Scientist: The target is an anti-sigma factor antagonist from the Bacteroidota/Chlorobiota group: MGLIKIDELEKYVVVHLEGDFVSNDDINLLRSTLKSIAEKENNLTIVNLEKTNFLSSASMGVLLSSNAVFERNNGKLVLCKPNDYIRNLFKITKLDLILDIFPTQKEAEQKLEEFRKKEKL

The starting antibody Fv, numbered sequentially along each chain, is: VH: QVQLQQSGAEVKKPGESLKISCEASGYNFTNHPIGWVRQMPGKGLEWMGIIAPALGAKRYSPPFQGQVTITADRSITTAYLEWSSLKASDTAMYYCARIRVTEDGIYIDPWGQGTLVTVSS VL: DIQMTQSPDSLAVSLGERATINCESSQTLYRYPDSDGPDAWYQQKPGQPPKLLISWDGSRLSGVPDRFSGSGSGTSFTLTISSLQAEDVAVYYCQQFHYKEITFGQGTRLEIK

This is the structural model for those sequences.
């Protein structure tokens, strides 16, 4: 059972994924949540995986498709704090070459700040 | 044994579309991403972007985002680089190359033979 | 926005002598914690595609003569040819992987003195 907690900060949104994202309900909730955030004015977003135990291939697919939705909305989606199991899943699928994934939230925040500065130029 | 065979040289006019190909053989196509590299006449190597064929996930180097489209067709183990409207500044040699990912590093091997694209009035 | 700067831009070395090419990143490389900086080196002869010589982990690829070696860490890397041969005349490129971006140095032309 997956749980999504949203922390809306002044310059960033942090989306905490908790538990297992396997069922169709988990996947649909993840997709609709990220799409809703991508369409907002404040759409620089960190997906924090610290409490995420498992992501199905379909859930990883949602993260990939959501990345494209953020890009189309001139936003940015980054991920942080995957456990060793999820990090290996990203490596096997080569998503670690496509998605911006960081060991810490501070590093993810730095990436979003770099993106914000480039948008003003 | 591993080979990347690119399509032949192209002579085009500004404003025309173009799709060049890179056919892979000798390995499991979905296990390794394909990257594209531009080399303008007399210049160095420029990274353009990458596609992971298993999910069709792609990432562009910033200067090329929105300028080209990278795709792949798994059924014929072929990657593509496509322009919707060529410019004279697109005149260059274009290489595809296989990305082999190990632990925390990557290397680019083998490279295709190159496709020379000439865009002139 | 990472720039890779090679030095020198061109180099002439006598046959049998040591050739050294340096590569330096303009920024601190940021990767997962255990990653080193750039150490991939490519050779390109006229009319040919580039050829990988030294991989990310510093290892020499199959078929590359043992006179080629790579070393360094962090933002600074070196390609060494211990005893230059005539067939080593080429342009050499360094490459690094950073924030999902591959960046090449500007190239170093190596010639026989």
């Amino acid at each position: 059972m997956g749980l999504i907690k949203i922390d809306e900060l002044e310059k960033y949104v942090v989306v905490h994924l908790e538990g297992d994202f396997v069922s169709n309900d988990d996947i649909n909730l993840l997709r609709s949540t990220l799409k809703s955030i991508a369409e907002k004015e404040n759409n620089l977003t960190i997906v924090n995986l610290e409490k995420t135990n498992f992501l199905s291939s379909a859930s990883m697919g949602v993260l990939l498709s959501s990345n494209a939705v953020f890009e189309r909305n001139n936003g940015k989606l980054v991920l942080c704090k995957p456990n060793d199991y999820i990090r290996n899943l990203f490596k096997i699928t080569k998503l670690d070459l496509i998605l911006d994934i960081f060991p810490t939230q501070k590093e993810a925040e730095q990436k979003l700040e770099e993106f914000r500065k480039k948008e003003k130029l | 044994q591993v080979q990347l065979q690119q399509s032949g040289a192209e002579v085009k006019k500004p404003g025309e579309s173009l799709k060049i190909s890179c056919e892979a053989s000798g390995y499991n196509f979905t296990n390794h991403p394909i990257g594209w590299v531009r080399q303008m006449p007399g210049k160095g190597l420029e990274w353009m972007g990458i596609i992971a064929p298993a999910l069709g996930a792609k990432r562009y180097s910033p200067p090329f985002q929105g300028q080209v489209t990278i795709t792949a067709d798994r059924s014929i183990t072929t990657a593509y680089l496509e322009w919707s409207s060529l410019k004279a500044s697109d005149t260059a040699m274009y290489y595809c190359a296989r990305i082999r990912v190990t632990e925390d590093g990557i290397y680019i091997d083998p490279w295709g033979q190159g496709t020379l694209v000439t865009v002139s009035s | 926005d990472i720039q890779m700067t090679q030095s020198p831009d061109s180099l002439a070395v006598s046959l049998g002598e040591r050739a050294t090419i340096n590569c330096e990143s303009s920024q601190t490389l940021y990767r997962y914690p255990d990653s080193d900086g750039p150490d991939a080196w490519y050779q390109q002869k006229p009319g040919q595609p580039p050829k990988l010589l030294i991989s990310w982990d510093g290892s020499r690829l199959s078929g590359v003569p043992d006179r080629f070696s790579g070393s360094g860490s962090g933002t600074s890397f070196t390609l060494t040819i211990s005893s230059l041969q005539a067939e080593d005349v080429a342009v050499y490129y360094c490459q690094q992987f950073h924030y999902k971006e591959i960046t090449f140095g500007q190239g170093t032309r190596l010639e026989i003195k």

Colleague: Every structure and binding effect here is computed, and none is measured.

Scientist: The first trial is H:Arg59→Pro, with H: and L: marking the antibody's heavy and light chains and target residues left unprefixed. This CDR-H2 arginine lies against Ile98, hydrogen-bonds to its backbone and forms a salt bridge with Asp100. What happens?

Colleague: Predicted affinity decreases, and the variant cannot be placed reliably. Proline offers neither the charge nor the hydrogen-bond donors of arginine, which probably explains the loss.

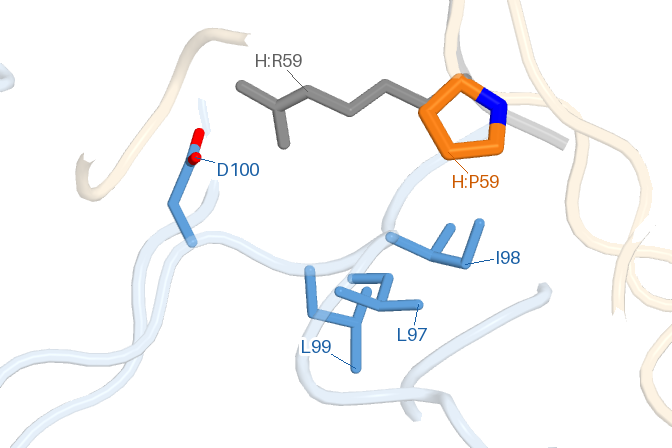
H:Arg59→Pro is overlaid on the earlier pose near Ile98 and Asp100, with the old side chain gray, the new one orange and target residues blue. In every panel, a dashed line is a polar contact in that particular model; only those that persist from model to model count as bonds in the text.

Scientist: What about H:Arg59→Tyr, L:Pro33→Met and L:Lys100→Tyr together? Beyond the arginine's contacts, the proline touches Pro103, and the CDR-L3 lysine meets Asp96 and Leu97, hydrogen-bonding to the Asp96 backbone.

Colleague: The modelled interface deteriorates, leaving no dependable pose. Removing two positive charges near target aspartates may hurt, but no single swap can be blamed.

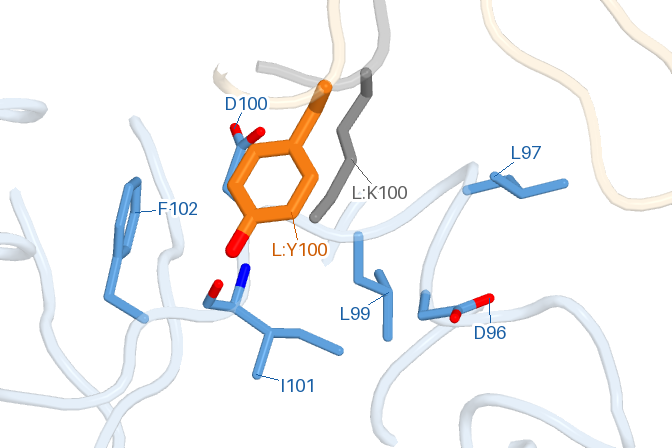
L:Lys100→Tyr is overlaid on the earlier pose beside Asp96, Leu97 and Asp100.

Scientist: Next come H:Leu55→Ile and H:Lys58→Phe in CDR-H2. The leucine rests on Leu95, while the lysine only grazes Ile98.

Colleague: Predicted affinity decreases, and the new contacts are uncertain. Isoleucine branches closer to the backbone and might fit Leu95 less well, though the phenylalanine could equally be responsible.

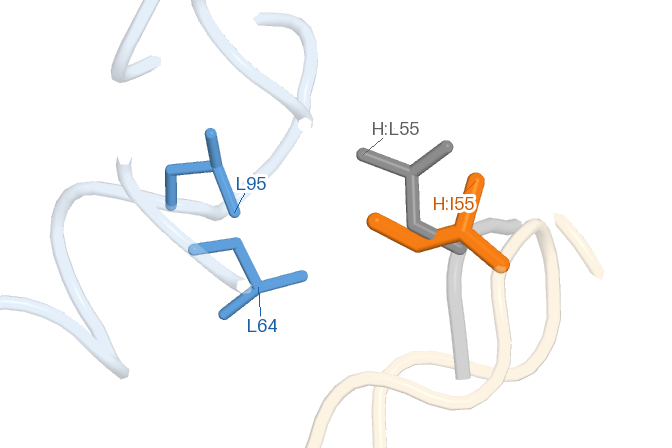
H:Leu55→Ile is superimposed on the earlier pose with Leu64 and Leu95.

Scientist: How do H:Arg59→Ile, L:Tyr30→Lys and L:Phe97→Tyr fare? The arginine holds Ile98 and Asp100, the tyrosine hydrogen-bonds to Glu107, and the phenylalanine sits against Leu97.

Colleague: The modelled interface deteriorates. Without a trustworthy pose I can only suspect the missing arginine, since isoleucine cannot reproduce its polar contacts.

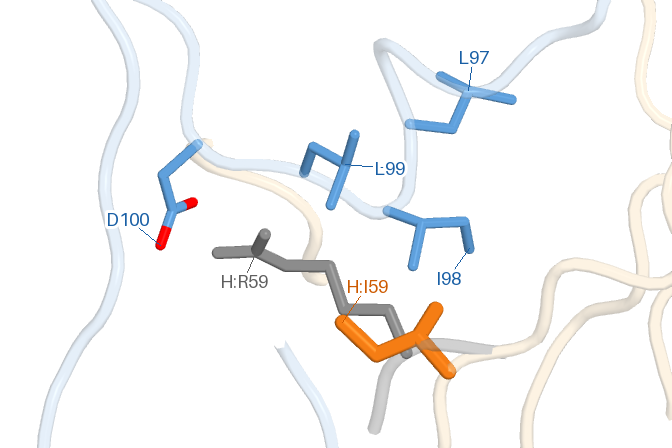
H:Arg59→Ile appears with target residues Leu97 through Asp100.

Scientist: And L:Lys100→Glu alone, replacing the lysine that contacts Asp96 and Leu97?

Colleague: With that charge reversal, predicted affinity decreases. The pose is unresolved, but glutamate's side chain cannot donate the hydrogen bond to the target backbone, and Asp96 and Asp100 probably repel it.

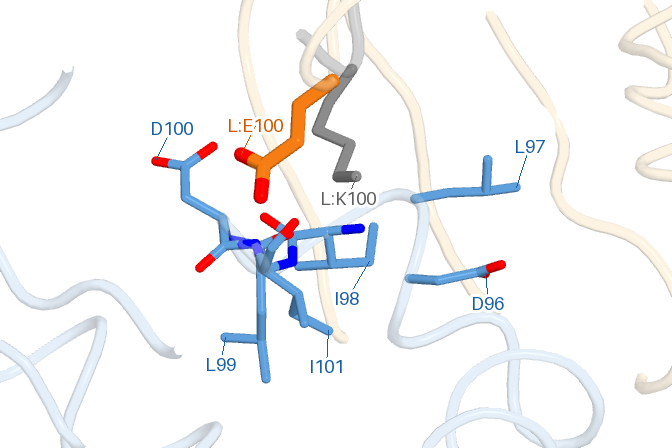
L:Lys100→Glu is laid onto the earlier pose near Asp96, Leu97 and Asp100.

Scientist: Another trial combines H:Ala52→Tyr, H:Lys58→Leu and L:Tyr32→Leu. The alanine touches Lys94, the lysine skims Ile98, and the tyrosine meets Phe102 while hydrogen-bonding to the Ile101 backbone.

Colleague: The modelled interface deteriorates, and no clear arrangement emerges. Crowding near Lys94 or losing the aromatic ring beside Phe102 are both plausible causes.

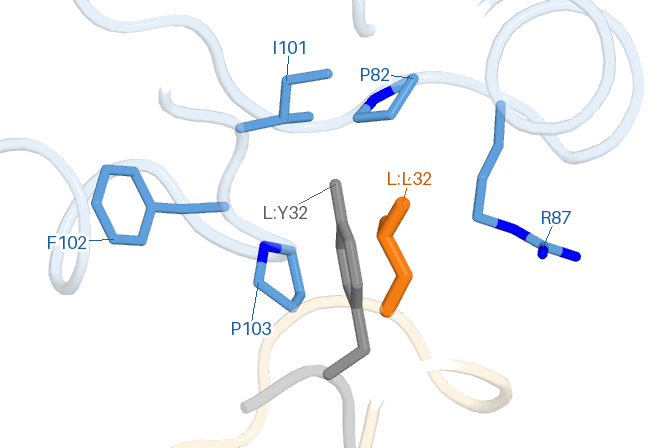
L:Tyr32→Leu is shown with Ile101, Phe102 and Pro103.

Scientist: What does H:Arg59→Tyr do by itself, at the contact with Ile98 and Asp100?

Colleague: Predicted affinity decreases, again without a reliable pose. Even a large side chain that can hydrogen-bond fails to substitute, suggesting that arginine's charge and reach matter here.

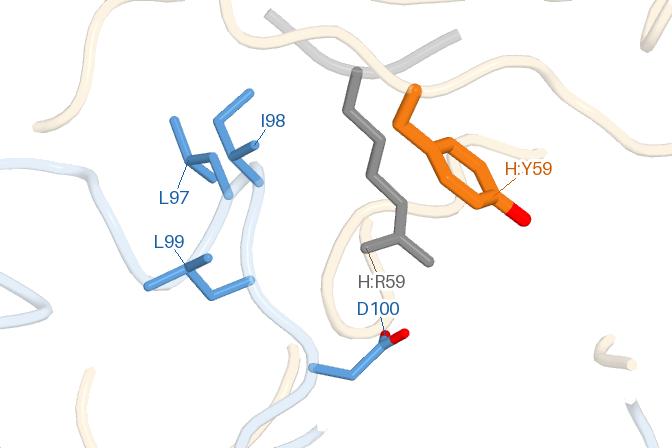
H:Arg59→Tyr is drawn beside Ile98 and Asp100.

Scientist: Then there is L:Pro33→Trp, at the CDR-L1 proline resting on Pro103.

Colleague: Predicted affinity is essentially unchanged, so the starting design remains the current lead. Tryptophan reaches Pro82, Arg87 and Ile101 as well as Pro103. However, H:Val101 leaves Leu97 and L:Asp1 loses its salt bridge with Lys118, so gains and losses may cancel.

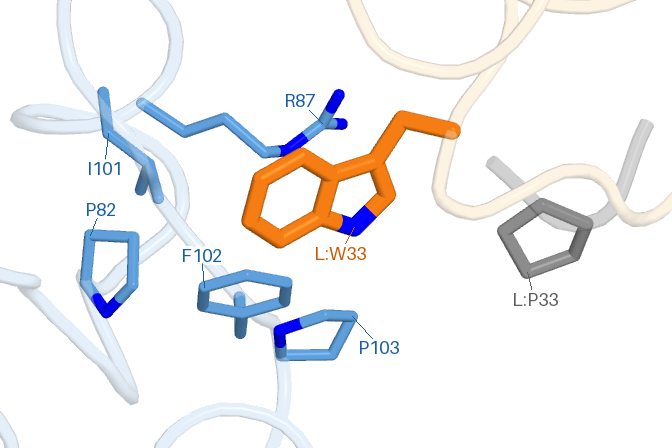
L:Pro33→Trp appears among Pro82, Arg87, Ile101 and Pro103, with the old binder laid onto the new pose.

Scientist: What follows from H:Leu55→Phe and H:Val101→Thr? The leucine contacts Leu95, and the CDR-H3 valine contacts Leu97.

Colleague: The modelled interface improves, making this the current lead. Phenylalanine covers both Thr93 and Leu95, while threonine keeps Leu97 and adds a hydrogen bond to Lys94. The broader ring, the new hydroxyl or both could account for the gain.

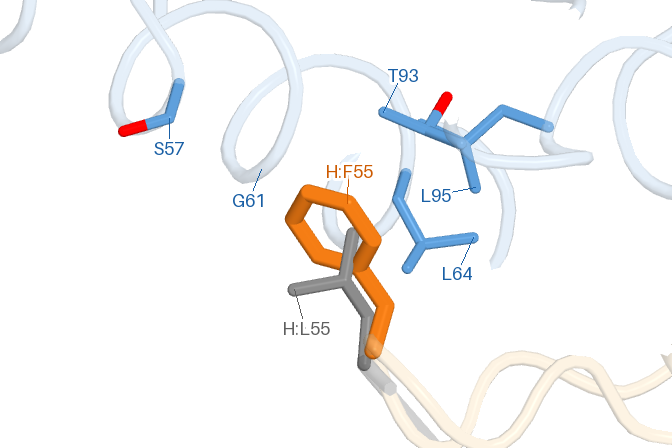
H:Leu55→Phe is shown with Leu64, Thr93 and Leu95.

Scientist: Now take H:Ala52→Leu. In the current lead, that alanine only brushes Thr93, Lys94 and Ile98.

Colleague: Predicted affinity increases, and the swap is kept. Leucine nestles against Lys94, Leu95 and Ile98, and H:Phe55 gains Leu64. Filling this largely nonpolar space apparently outweighs what is lost: H:Ile50 and H:Thr101 both leave Leu97, and the threonine's hydrogen bond disappears.

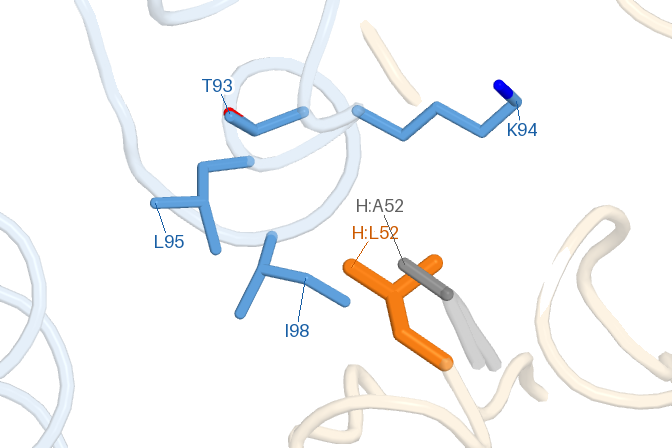
H:Ala52→Leu is drawn with Thr93, Lys94, Leu95 and Ile98.

Scientist: How about L:Tyr32→Trp with L:Tyr99→Asp? The first tyrosine now touches Pro82, Arg87, Ile101 and Pro103, and the second, in CDR-L3, lies on Phe102.

Colleague: The modelled interface improves, and both swaps carry forward. Tryptophan takes up contact with Phe102, while aspartate forms a salt bridge with Lys111 despite sitting near the like-charged Asp100 and Glu114. The pair may work by keeping a ring on Phe102 while adding a charge pairing, but their effects are not separated.

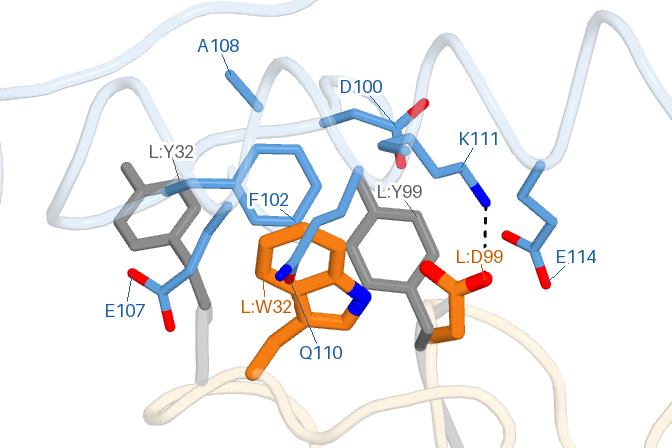
L:Tyr32→Trp and L:Tyr99→Asp appear with Asp100, Phe102, Lys111 and Glu114, the old binder overlaid on the new pose.

Scientist: Next are H:Asn28→Thr, H:Lys58→Thr and L:Tyr30→Lys. The CDR-H1 asparagine has no lasting target contact, the lysine grazes Ile98, and the tyrosine now leans on Lys111 and Glu114.

Colleague: Predicted affinity increases, and all three join the current lead. H:Thr58 still just skims Ile98, and the other two make no steady contact, so the contacts do not explain the gain. L:Tyr30→Lys also belongs to an earlier losing combination, which shows why a group's result cannot judge each member.

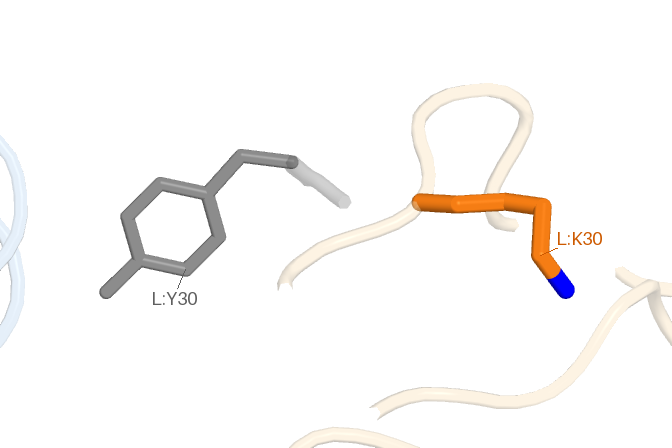
L:Tyr30→Lys is shown with the old binder on the new pose and no target residue close enough to draw.

Scientist: What of H:Glu103→Gly, L:Arg31→Ser and L:Ser35→Asn? The glutamate hardly reaches Lys91, the arginine forms a salt bridge with Glu114, and the serine has no regular target partner.

Colleague: The modelled interface improves, so these are retained too. L:Ser31 and L:Leu29 now meet Phe102, and H:Asp104 gains salt bridges with Arg87 and Lys91. H:Gly103 only brushes Lys91, and L:Asn35 stays unengaged. The loops may settle more favorably, though no one swap can take the credit.

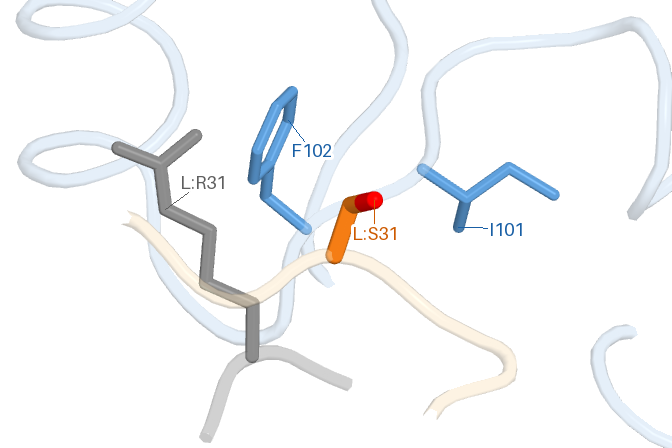
L:Arg31→Ser appears beside Ile101 and Phe102, with the old binder superimposed on the new pose.

Scientist: Consider H:Ala57→Asn and L:Leu29→Phe. The alanine touches Leu64, and the leucine sits among Phe102, Glu107, Gln110 and Lys111.

Colleague: Predicted affinity decreases sharply. Asparagine still meets Leu64, but phenylalanine keeps only Glu107, and a new hydrogen bond from H:Gln65 to Glu71 does not compensate. The ring may fit the leucine's niche poorly, and a polar amide may suit Leu64 less well than a methyl group.

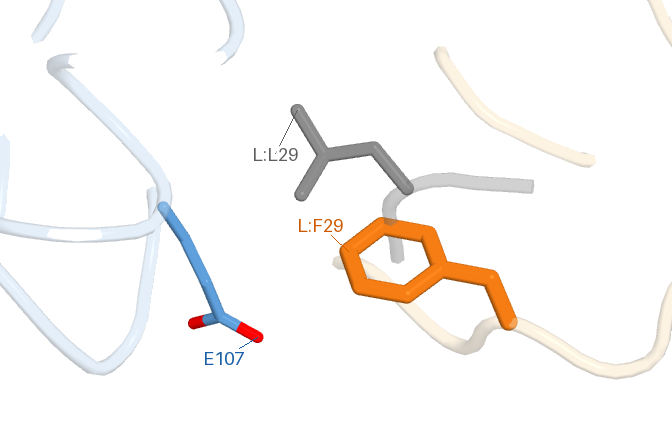
L:Leu29→Phe is drawn with Glu107, the old binder laid onto the new pose.

Scientist: And H:Ala57→Met, L:Leu29→His and L:Lys100→Leu? The first two start from those same contacts, while the lysine touches Leu97 and hydrogen-bonds to the backbones of Asp96 and Leu99.

Colleague: The modelled interface deteriorates greatly. Methionine keeps Leu64, histidine finds no stable contact, and L:Ser31 and L:Trp32 lose their holds on Phe102 and the Ile101 backbone, respectively. L:Leu100 lies along Leu97 through Asp100 without the lysine's hydrogen bonds. Its extra packing probably cannot offset those bonds and the loosened CDR-L1.

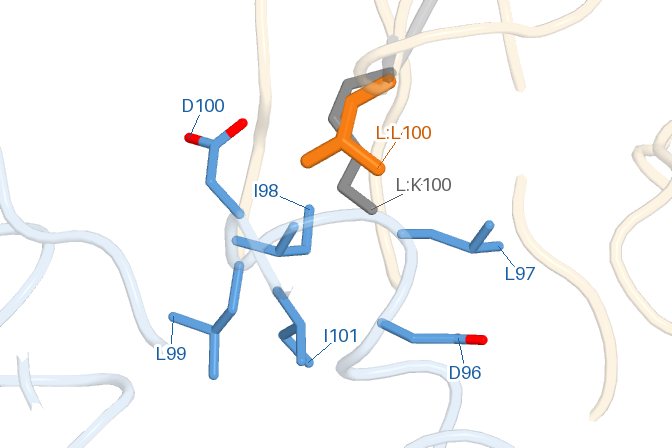
L:Lys100→Leu is shown along target residues Asp96 through Ile101.

Scientist: What happens with L:Leu29→Asp, L:Lys30→Ser and L:Lys100→Gly? L:Leu29 and L:Lys100 have the contacts just described, and L:Lys30 lightly brushes Phe102, Pro103 and Glu107.

Colleague: Predicted affinity decreases steeply, and the current lead stands. Aspartate makes no sustained contact, serine just reaches Glu107, and glycine scarcely meets Asp96 and Leu97. L:Ser31 shifts from Phe102 to Pro103 and Glu107. Losing both the leucine's packing and the hydrogen bonds of L:Lys100 is the likely cost.

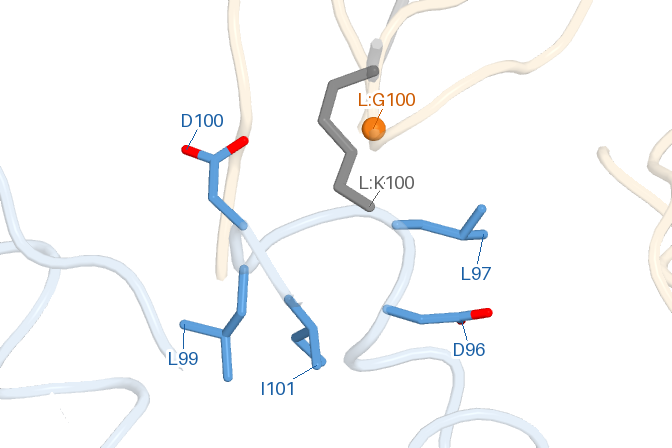
L:Lys100→Gly appears near Asp96, Leu97 and Leu99.

Scientist: Which design comes out best overall?

Colleague: It carries H:Asn28→Thr, H:Ala52→Leu, H:Leu55→Phe, H:Lys58→Thr, H:Val101→Thr, H:Glu103→Gly, L:Tyr30→Lys, L:Arg31→Ser, L:Tyr32→Trp, L:Ser35→Asn and L:Tyr99→Asp. Its interface is confidently modelled, and its predicted affinity is far above the starting design's: VH: QVQLQQSGAEVKKPGESLKISCEASGYTFTNHPIGWVRQMPGKGLEWMGIILPAFGATRYSPPFQGQVTITADRSITTAYLEWSSLKASDTAMYYCARIRTTGDGIYIDPWGQGTLVTVSS VL: DIQMTQSPDSLAVSLGERATINCESSQTLKSWPDNDGPDAWYQQKPGQPPKLLISWDGSRLSGVPDRFSGSGSGTSFTLTISSLQAEDVAVYYCQQFHDKEITFGQGTRLEIK

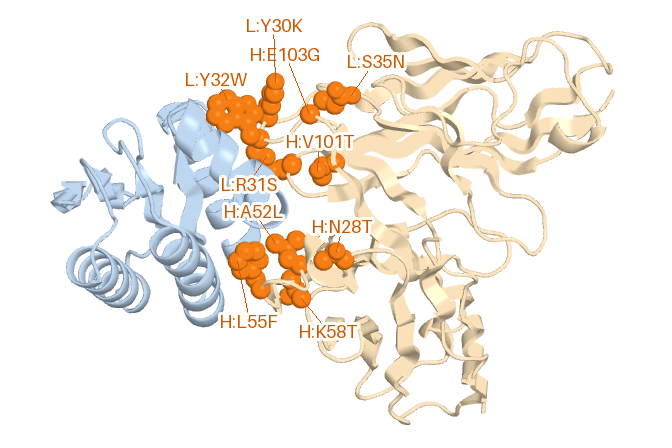
The whole final complex shows the target in pale blue, the binder in pale orange and the changed side chains as orange spheres.

Scientist: So what does this target want from a binder?

Colleague: The predictions favor nonpolar cover for its exposed hydrophobic residues. H:Leu52, H:Phe55 and the small H:Ala57 share the patch formed by Leu64, Leu95 and Ile98, with H:Leu52 the only gain traced to a single swap. H:Ile50, H:Ile106, L:Pro33 and L:Phe97 surround Leu97. Around Phe102, the favored combination is aliphatic L:Leu29, small L:Ser31 and aromatic L:Trp32.

They also favor matched polar groups. The long, positive H:Arg59 and L:Lys100 hydrogen-bond to the target backbone between Asp96 and Leu99, and the arginine pairs with Asp100. Acidic H:Asp104 meets Arg87 and Lys91, while L:Asp99 meets Lys111.

The predictions argue against replacing H:Arg59 or L:Lys100, since every variant lacking either fares worse. Aromatic or polar replacements for L:Leu29 and larger ones for H:Ala57 also look unfavorable, although that evidence comes only from combined swaps.